# Side-chain replacements in an antibody Fv modelled against an anti-sigma factor antagonist

The target was an anti-sigma factor antagonist from Eubacteriales.

Target sequence: MECEYQIKGTTLRIFLPQELDHHVSARLREEADLMVETHFIRTIIFDFSGTDWMDSSGIGVILGRYKNMKLSGGHVYAVHLNERMKKIFAMSGMEHLMEEE

Starting Fv, numbered sequentially along each chain: VH: QVQLQQSGAELARPGASVKLSCKASGYDFDLYPTQWLKQRPGQGLEWIGAILPFIDLTKFTQKFKDKATLTADKSSTTAYMQLSSLASEDSAVYYCARISFFADEKSYWGQGTTLTVSS VL: QAVVTQESALTTSPGETVTLTCRSSTGAIDDLQFTNWVQEKPDHLFTGLIGGDLGRFPGVPARFSGSLIGDKAALIITGAQTEDEAIYFCALALGTHLVFGGGTKLTVL

Predicted complex (target, then binder):
Amino acid sequence: MECEYQIKGTTLRIFLPQELDHHVSARLREEADLMVETHFIRTIIFDFSGTDWMDSSGIGVILGRYKNMKLSGGHVYAVHLNERMKKIFAMSGMEHLMEEE
Amino acid sequence: QVQLQQSGAELARPGASVKLSCKASGYDFDLYPTQWLKQRPGQGLEWIGAILPFIDLTKFTQKFKDKATLTADKSSTTAYMQLSSLASEDSAVYYCARISFFADEKSYWGQGTTLTVSS
Amino acid sequence: QAVVTQESALTTSPGETVTLTCRSSTGAIDDLQFTNWVQEKPDHLFTGLIGGDLGRFPGVPARFSGSLIGDKAALIITGAQTEDEAIYFCALALGTHLVFGGGTKLTVL
């Protein structure tokens, strides 16, 4: 399964697939970085509504995008996390990115 | 190749402070938490805390909140732990580690630093 | 505060299957409780064995496996080897920090 992207203004919403694994993470890194540059994105929203699994590569791609956006004065949020994803975020130091919609 | 190289053994007196170091190489130091652990002879490992260098985010077990201070120098990829108000119970081997929660990435451990607090 | 309990010592023989267990004072260990298994050999050599997804870390021999058995996490060594004589720690992830058990000393005779 692939990521799905929506751009509204300077906000990039990324609908993550069921599993955020090494292959998905590599592709997400490339595609998100290109969209941020070409559409002057200031906010990334990672949407976990369809996601129930991720590994270290998924953690890494989210943290990497967070680092890049923060350095440019932008924002990163994560929404619709199930209980497993919330625990992974807490373990990884990403808890502050979680938001409710 | 990922490596964590810790500073050498320390001898300190009660009431003093000590600063232990952990030099990381072979990975993006900013993006991975560095974990700190304590092991006294004949006892299990105690997790002291962790630092995520990119944002200087630190977390501690409550017991160590006022004992340990964690810092990181991103340019030298080195994590530091300062232990204050040293007492005999602080005598232990201290480890830094990059602990992976998932099997897709390996965990890495420093070789340990022995701290001896004696009068 | 959570306490993680492990057998203090176990003895086995080469070729035998041995199971080490890890129990939490906070309740049953299930798939929402991430546990790691770590091996300590002489001269403070720590090696991660099993991650919280119950997978084997890269390079770990296939005789090591992780499982959930009843309310506990388990490390299973199928066909123990003499070099498996070591101390084995279980670590339970609770939010942003880890709680380690006291470790199980495994003797292989």
């Amino acid at each position: 399964m692939e990521c799905e992207y929506q751009i509204k203004g300077t906000t990039l919403r990324i609908f993550l697939p069921q599993e955020l694994d090494h292959h998905v993470s590599a592709r997400l890194r490339e595609e998100a970085d290109l969209m941020v540059e070409t559409h002057f994105i200031r906010t990334i929203i990672f949407d976990f509504s369809g996601t129930d699994w991720m590994d270290s590569s998924g953690i890494g791609v989210i943290l990497g995008r967070y680092k890049n956006m923060k350095l440019s004065g932008g924002h990163v949020y994560a929404v619709h996390l199930n209980e497993r994803m919330k625990k992974i975020f807490a373990m990884s130091g990403m808890e502050h990115l979680m938001e409710e919609e | 190749q990922v490596q964590l190289q810790q500073s050498g053994a320390e001898l300190a007196r009660p009431g003093a402070s000590v600063k232990l170091s952990c030099k990381a190489s072979g990975y993006d130091f900013d993006l991975y938490p560095t974990q700190w652990l304590k092991q006294r002879p004949g006892q299990g490992l105690e997790w002291i805390g962790a630092i995520l260098p990119f944002i200087d985010l630190t977390k501690f077990t409550q017991k160590f909140k006022d004992k340990a201070t964690l810092t990181a120098d991103k340019s030298s990829t080195t994590a530091y732990m300062q232990l204050s108000s040293l007492a005999s119970e602080d005598s232990a081997v201290y480890y830094c580690a990059r602990i992976s929660f998932f099997a897709d990435e390996k965990s890495y451990w420093g070789q340990g630093t022995t701290l001896t607090v004696s009068s | 505060q959570a306490v993680v309990t492990q057998e203090s010592a176990l003895t086995t023989s080469p070729g035998e299957t041995v199971t080490l267990t890890c129990r939490s004072s906070t309740g049953a260990i299930d798939d929402l409780q991430f546990t790691n298994w770590v091996q300590e050999k002489p001269d403070h050599l720590f090696t991660g064995l099993i991650g919280g997804d119950l997978g084997r870390f890269p390079g770990v021999p296939a005789r090591f496996s992780g499982s959930l058995i009843g309310d506990k996490a388990a490390l299973i060594i199928t066909g123990a080897q003499t070099e498996d004589e070591a101390i084995y720690f279980c670590a339970l992830a609770l939010g942003t920090h880890l709680v380690f058990g006291g470790g199980t000393k495994l003797t292989v005779l």

All structures and effects on binding described here were computed from a model's assessment of the interface, and none was measured.

## Step 1: light-chain Asp31Glu

Light-chain Asp31Glu, in CDR-L1, ranked level with the starting design, which remained the parent. Both residues hydrogen-bonded to target Arg84 through the backbone, an interaction that a slightly longer acidic side chain would be expected to leave intact. Heavy-chain Ser100 gained a hydrogen bond to target Ser56, with no evident benefit.

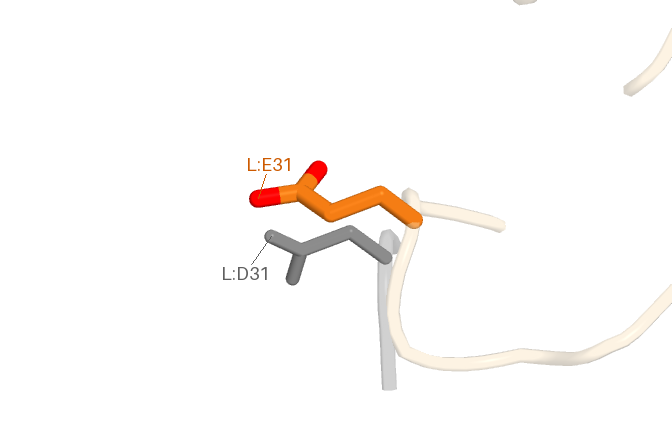
Light-chain Asp31Glu, with the old side chain in gray and the new in orange; target residues, blue in the close-ups, are too distant to appear here. Dashes in these pictures mark polar contacts in a single prediction; the text goes by what most predictions agree on, which may be fewer bonds.

## Step 2: heavy-chain Leu31Val + Asp104Tyr

Heavy-chain Leu31Val + Asp104Tyr was strongly disfavored by the calculation and was discarded. In the parent, Leu31 of CDR-H1 rested against target Lys67. Asp104 of CDR-H3 hydrogen-bonded to target Ser56 and to the backbone of Ser56 and Ser57, despite lying near the like charge of target Asp55.

The variant could not be placed reliably on the target. A small carboxylate suits exposed backbone amides in a way that a bulky phenol does not, so the loss of Asp104 was a plausible cause, although the shortening of Leu31 may also have mattered.

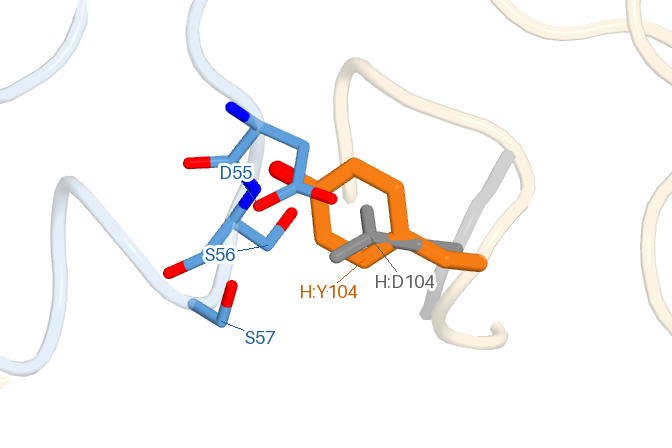
Heavy-chain Asp104Tyr, laid onto the parent's pose beside target Asp55, Ser56 and Ser57.

## Step 3: heavy-chain Pro33Trp

With Pro33Trp in heavy-chain CDR-H1, the design ranked higher and became the new parent. Proline had made no consistent contact with the target, whereas tryptophan lay against target Ser92 and Gly93 and hydrogen-bonded to the backbone of Met91. Serine and glycine leave room for a flat ring to approach the main chain, and the indole NH can donate to a carbonyl. This combination probably explained the gain.

Elsewhere, light-chain Asp31 formed a salt bridge with target Arg84, and light-chain Asp53 came into contact with target Trp53.

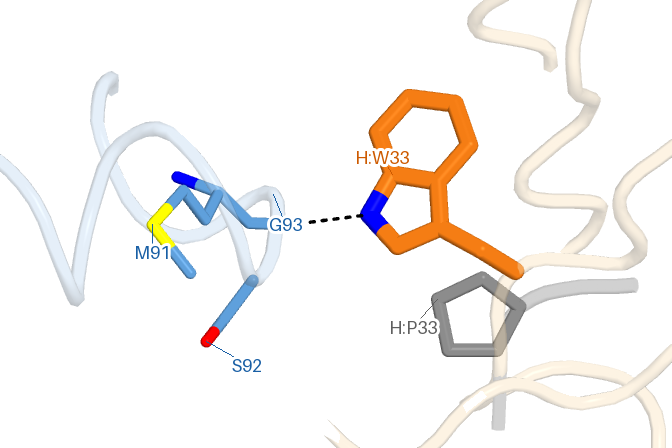
Heavy-chain Pro33Trp with target Met91, Ser92 and Gly93.

## Step 4: heavy-chain Leu31Ile + Asp104Glu

The heavy-chain pair Leu31Ile + Asp104Glu ranked far lower than the parent and was dropped. The calculation settled on no dependable arrangement of the complex, so nothing could be said about the new side chains' contacts.

Both replacements were conservative. Isoleucine preserved the hydrophobicity of the residue beside target Lys67, and glutamate preserved the charge of the residue bonded to target Ser56 and Ser57. Exact shape or reach therefore seemed to matter at one or both sites, but their effects could not be separated.

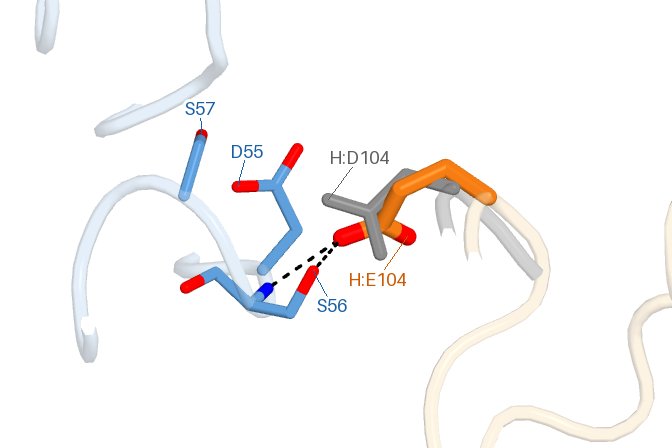
Heavy-chain Asp104Glu with target Asp55, Ser56 and Ser57.

## Step 5: light-chain Thr35Ile

Thr35Ile in light-chain CDR-L1 left the ranking essentially unchanged and was not adopted. Neither residue engaged the target consistently, so the added hydrophobic surface apparently had nothing on the target to cover.

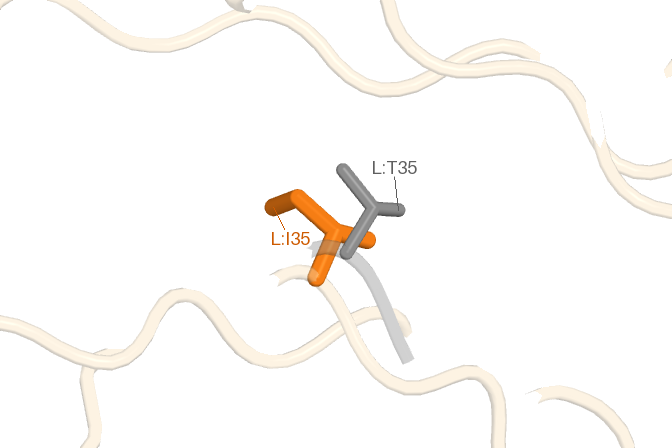
Light-chain Thr35Ile, with no target residue near enough to be drawn.

## Step 6: heavy-chain Asp104Arg + light-chain Ala93Tyr

The calculation disfavored heavy-chain Asp104Arg + light-chain Ala93Tyr, and the parent was retained. Arg104 lay against target Trp53 and made none of the aspartate's hydrogen bonds to target Ser56 and Ser57. Tyr93, in CDR-L3, contacted target Met91 as alanine had done.

Other contacts shifted as well. Heavy-chain Tyr32 and Glu105 made new interactions with target Ser56, while heavy-chain Asp28 and Leu31 disengaged from target Lys67. Reversing the charge near target Asp55 might have looked attractive, but the lost hydrogen bonds may have been worth more than the repulsion removed. A penalty from the larger Tyr93 could not be excluded.

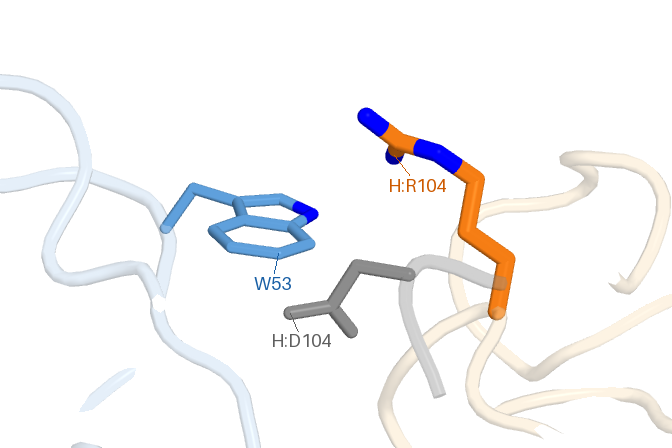
Heavy-chain Asp104Arg with target Trp53, the old binder laid onto the new pose.

## Step 7: heavy-chain Ile55Phe

Heavy-chain Ile55Phe, in CDR-H2, was favored by the calculation and was carried forward. In the parent, isoleucine had contacted only target His96. Phenylalanine kept that contact and extended to target Leu63, Tyr66 and Gly93, suggesting that the ring covered this largely nonpolar patch more fully.

Light-chain Ala93 also gained a backbone hydrogen bond to target Lys87. Some contacts lapsed, including those of heavy-chain Leu31 with target Lys67 and heavy-chain Phe54 with target Lys70, so the gain may have reflected a wider adjustment of the interface.

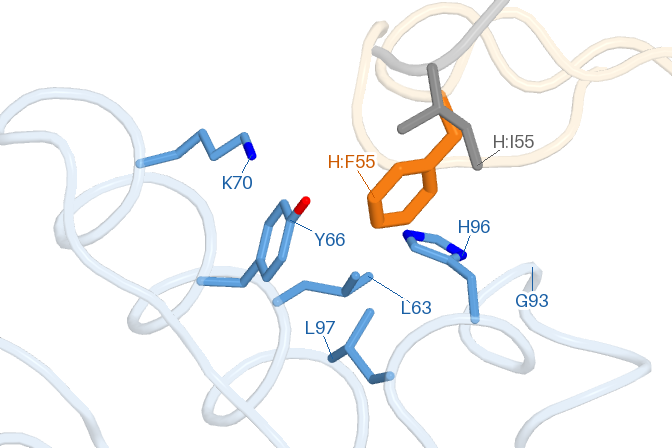
Heavy-chain Ile55Phe with target Leu63, Tyr66, Lys70, Gly93, His96 and Leu97.

## Step 8: heavy-chain Phe54Val + light-chain Thr96Ala

Heavy-chain Phe54Val + light-chain Thr96Ala ranked higher, and both replacements entered the parent. Val54, in CDR-H2, kept the phenylalanine's contacts with target Tyr66 and Lys67. In CDR-L3, Thr96 had only grazed target Ala90, and Ala96 was similarly marginal beside target Ala90 and Met91.

Larger changes appeared nearby. Heavy-chain Asp30 formed a salt bridge with target Lys67, and heavy-chain Leu31 reached target Leu63, although light-chain Leu32 and Phe34 lost their interactions with target Lys87. The smaller valine may have let CDR-H1 settle closer to the target, but this step alone could not assign the gain to either replacement.

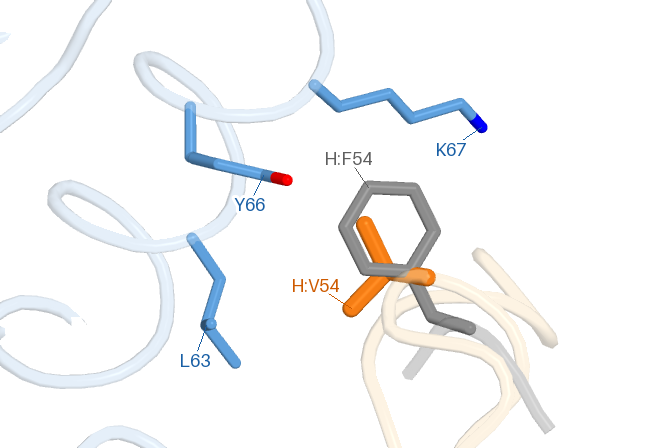
Heavy-chain Phe54Val with target Leu63, Tyr66 and Lys67.

## Step 9: heavy-chain Asp28Trp

Asp28Trp in heavy-chain CDR-H1 was neither favored nor disfavored, and it was not kept. The aspartate's salt bridge to target Lys67 disappeared, and tryptophan found no lasting contact in its place. The bridge appeared dispensable, perhaps because heavy-chain Asp30 offered the same lysine another acidic partner.

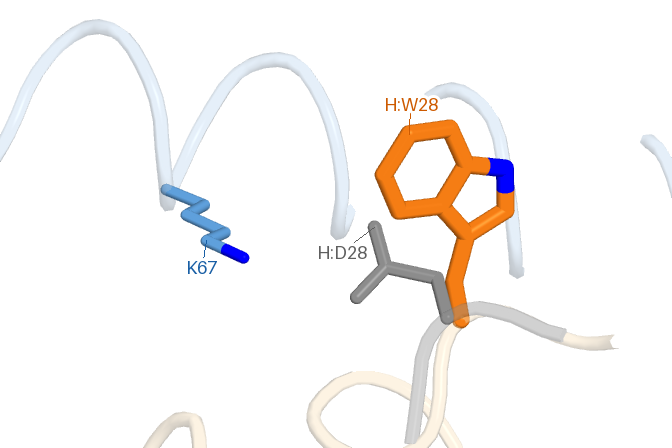
Heavy-chain Asp28Trp with target Lys67.

## Step 10: heavy-chain Glu105Thr

The ranking held steady with heavy-chain Glu105Thr, so the parent stood. Glutamate at this CDR-H3 position had rested on target Ser56, which the shorter threonine only brushed. Light-chain Leu32 also lost contact with target Glu83. Neither the charge nor the length of Glu105 seemed to contribute much.

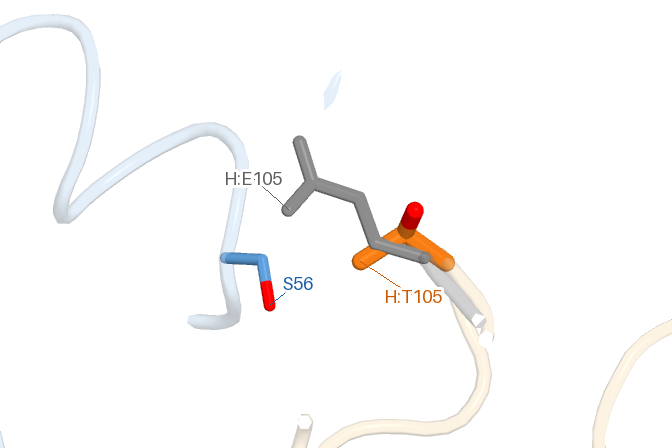
Heavy-chain Glu105Thr with target Ser56.

## Step 11: heavy-chain Asp28Gln

Heavy-chain Asp28Gln ranked alongside the parent and did not displace it. The neutral amide could not form the salt bridge to target Lys67 and made no other persistent contact. Heavy-chain Val54 also drew away from that lysine. As with tryptophan, removing the charge at position 28 carried no clear predicted cost.

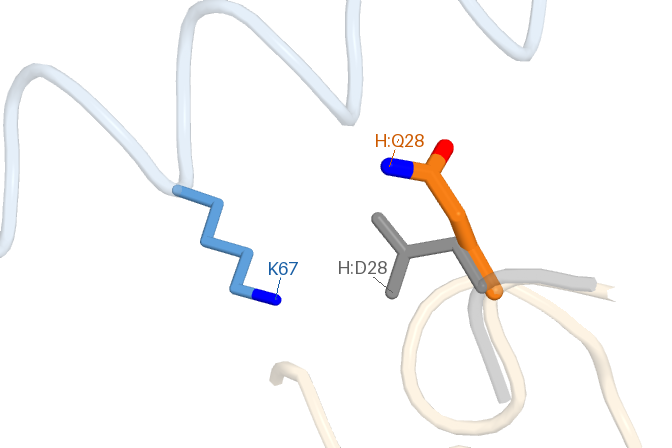
Heavy-chain Asp28Gln with target Lys67.

## Step 12: heavy-chain Phe102Met

Phe102Met in heavy-chain CDR-H3 made no appreciable difference to the ranking, and phenylalanine was retained. The ring had spanned target Trp53, Asp55, Ser56, Ile59, Ile88 and Met91, whereas methionine contacted only Asp55 and Ile88. Heavy-chain Asp104 lost a hydrogen bond to target Ser57, and light-chain Asp31 exchanged its salt bridge with target Arg84 for a backbone hydrogen bond.

The contacts did not explain why these losses were tolerated. A flexible hydrophobic side chain against target Ile88 may have been sufficient.

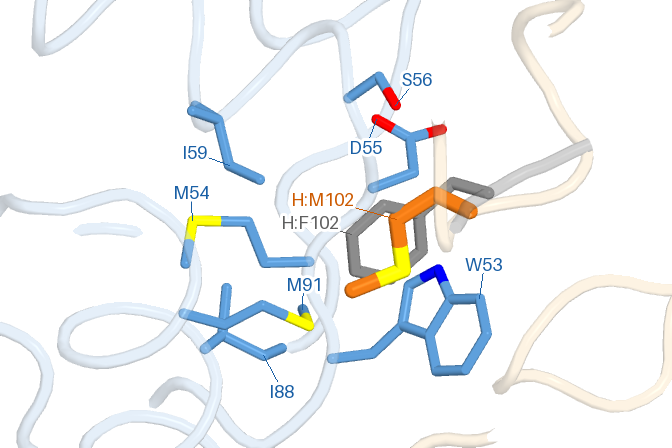
Heavy-chain Phe102Met with target Trp53, Met54, Asp55, Ser56, Ile59, Ile88 and Met91.

## Step 13: heavy-chain Phe55Val + light-chain Asp53Ile

Heavy-chain Phe55Val + light-chain Asp53Ile ranked about the same as the parent and was set aside. Phe55 had by now come to contact target Leu63, Tyr66, Gly93, Met94, His96 and Leu97, of which valine kept only Tyr66 and His96. In CDR-L2, Ile53 lost the aspartate's contact with target Trp53.

Heavy-chain Asp56 gained a salt bridge to target Lys70, and light-chain Phe34 moved from target Trp53 to Lys87. These gains may have offset the losses, or the full aromatic coverage may not have been needed in this parent.

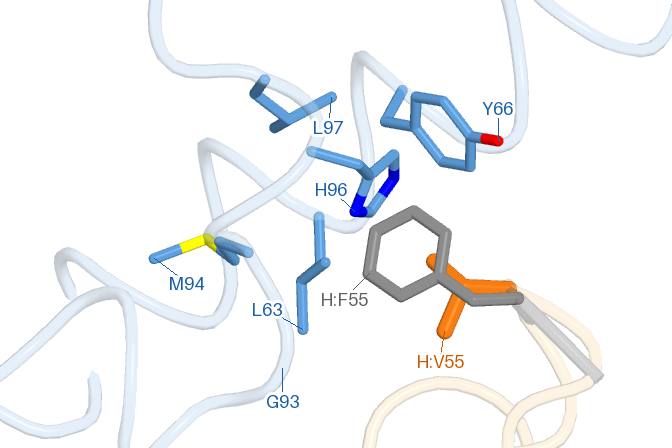
Heavy-chain Phe55Val with target Leu63, Tyr66, Gly93, Met94, His96 and Leu97.

## Step 14: heavy-chain Trp33Tyr + Leu52Asn

Heavy-chain Trp33Tyr + Leu52Asn ranked much lower and was not carried forward. Tyrosine still lay against target Ser92 and Gly93 but lacked the hydrogen bond to the backbone of target Met91. Leu52, in CDR-H2, had lightly touched target Ser92 and Gly93, while asparagine grazed only Ser92. Light-chain Phe34 also lost contact with target Trp53.

The result was consistent with a specific role for the indole hydrogen bond. However, a polar residue at position 52 might also have disturbed the packing of the binder's own loops.

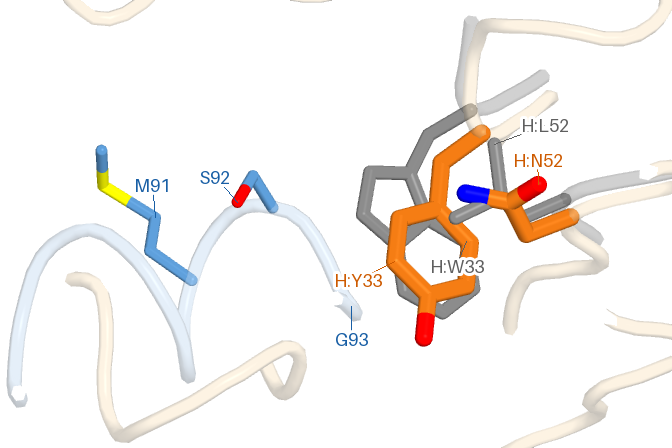
Heavy-chain Trp33Tyr + Leu52Asn with target Met91, Ser92 and Gly93.

## Step 15: heavy-chain Phe55Ile

The heavy-chain reversion Phe55Ile ranked on a par with the parent, which kept its phenylalanine. Like valine, isoleucine contacted target Tyr66 and His96 and gave up the rest of the patch. The advantage of the ring in step 7 therefore seemed to depend on context, since it was no longer evident once heavy-chain Val54 and light-chain Ala96 were present.

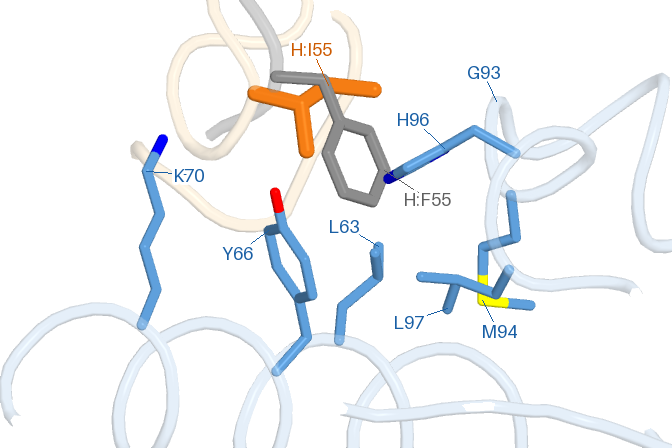
Heavy-chain Phe55Ile with target Leu63, Tyr66, Lys70, Gly93, Met94, His96 and Leu97.

## Step 16: heavy-chain Asp28Glu

The calculation was indifferent to heavy-chain Asp28Glu, and the parent was unchanged. Glutamate preserved the charge but not the salt bridge to target Lys67, and heavy-chain Asp30 packed less closely against that lysine. With aromatic, amide and acidic replacements all tolerated, position 28 appeared peripheral.

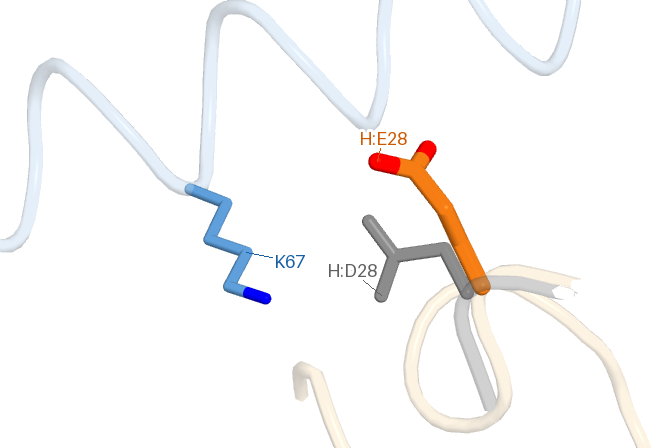
Heavy-chain Asp28Glu with target Lys67.

## Step 17: heavy-chain Leu52His + Phe55Tyr

Heavy-chain Leu52His + Phe55Tyr was heavily disfavored by the calculation and was abandoned. His52 grazed target Leu63 instead of Ser92 and Gly93. Tyr55 kept target Leu63 and Tyr66 but lost Gly93, Met94, His96 and Leu97. Farther away, heavy-chain Phe102 and light-chain Phe34 both left target Trp53, and heavy-chain Asp104 lost a hydrogen bond to target Ser57.

Reduced coverage at position 55 was an unlikely explanation by itself, because valine and isoleucine had been tolerated. The added hydroxyl may have suited the nonpolar patch poorly, or Leu52 may have been needed to support the loop. Both variants with a polar residue at position 52 ranked far lower, but neither isolated that change.

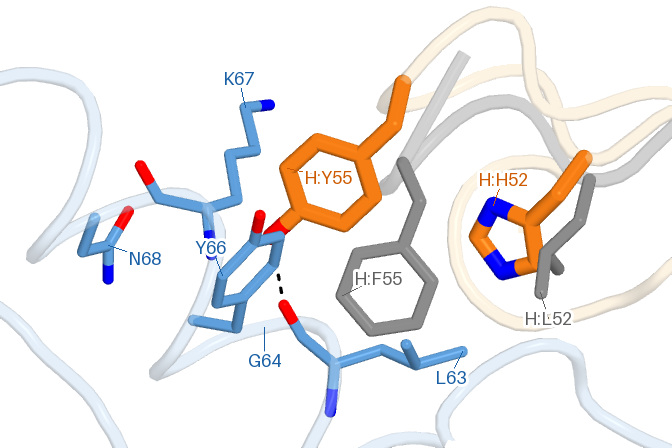
Heavy-chain Phe55Tyr + Leu52His with target Leu63, Gly64, Tyr66, Lys67 and Asn68, the old binder laid onto the new pose.

## Step 18: heavy-chain Val54Phe + Phe55Ile

Heavy-chain Val54Phe + Phe55Ile, which restored both starting residues, ranked lower and left the parent in place. Phe54 contacted target Lys70 in addition to Tyr66 and Lys67, while Ile55 again reached only target Tyr66 and His96. Heavy-chain Asp30 lost its packing against target Lys67.

Because Phe55Ile alone had been neutral, the decline pointed to Val54Phe, at least beside Ile55. The larger ring reached more of the target but may have hindered the fit of the neighboring residues.

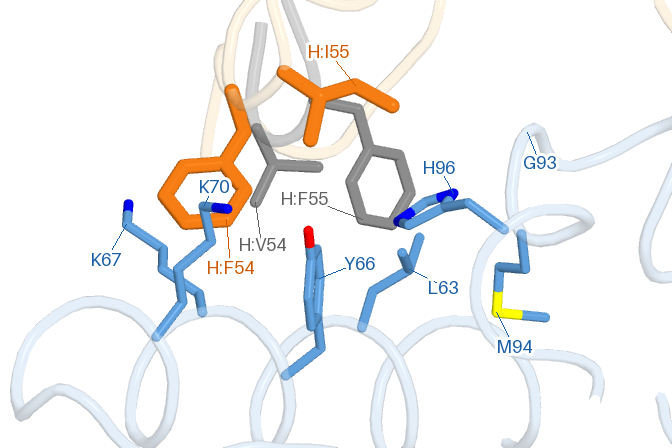
Heavy-chain Phe55Ile + Val54Phe with target Leu63, Tyr66, Lys67, Lys70, Gly93, Met94 and His96.

## The final design

The best design was the parent established in step 8, carrying heavy-chain Pro33Trp + Phe54Val + Ile55Phe and light-chain Thr96Ala. It ranked far higher than the starting Fv, and its interface was predicted with confidence.

Final sequence: VH: QVQLQQSGAELARPGASVKLSCKASGYDFDLYWTQWLKQRPGQGLEWIGAILPVFDLTKFTQKFKDKATLTADKSSTTAYMQLSSLASEDSAVYYCARISFFADEKSYWGQGTTLTVSS VL: QAVVTQESALTTSPGETVTLTCRSSTGAIDDLQFTNWVQEKPDHLFTGLIGGDLGRFPGVPARFSGSLIGDKAALIITGAQTEDEAIYFCALALGAHLVFGGGTKLTVL

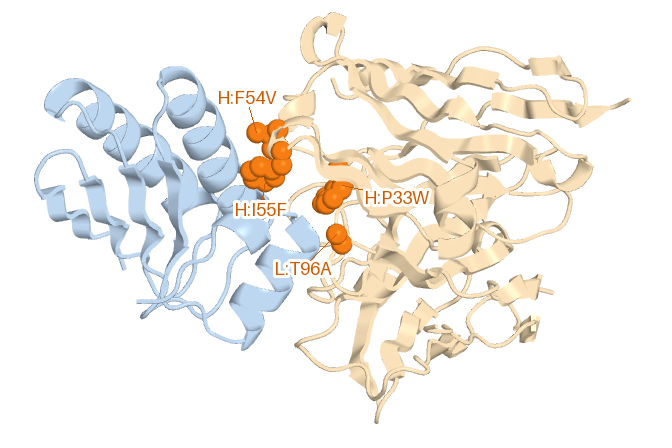
The final complex, with the target in pale blue, the binder in pale orange and side chains that differ from the start as orange spheres.

## What the predictions favored against this target

The clearest preference was for tryptophan at heavy-chain position 33, lying over target Ser92 and Gly93 and hydrogen-bonding to the backbone of Met91. In heavy-chain CDR-H2, the predictions favored a compact valine at position 54 against target Tyr66 and Lys67, and a nonpolar residue at position 55 against target Tyr66 and His96. Phenylalanine covered that patch most fully, although isoleucine ranked similarly once Val54 was present.

Heavy-chain Asp104, bonded to target Ser56 and Ser57, appeared worth preserving, as did heavy-chain Leu31 and Leu52. Every variant that altered one of them ranked lower, though always with a second replacement present. Heavy-chain position 102 accepted either phenylalanine or methionine against target Ile88. Heavy-chain Phe101 and light-chain Phe34 covered target Met91, and heavy-chain Asp30 and light-chain Asp31 paired with target Lys67 and Arg84, but the need for these contacts was not established.

The replacements tried at heavy-chain positions 28 and 105 and light-chain positions 31 and 35 offered no predicted gain. The changes to avoid, on these predictions, were longer or bulkier residues at heavy-chain position 104, β-branched residues at 31, polar residues at 52, tyrosine at 33 or 55, and phenylalanine at 54 beside Ile55. Only the last of these could be separated from its accompanying replacement.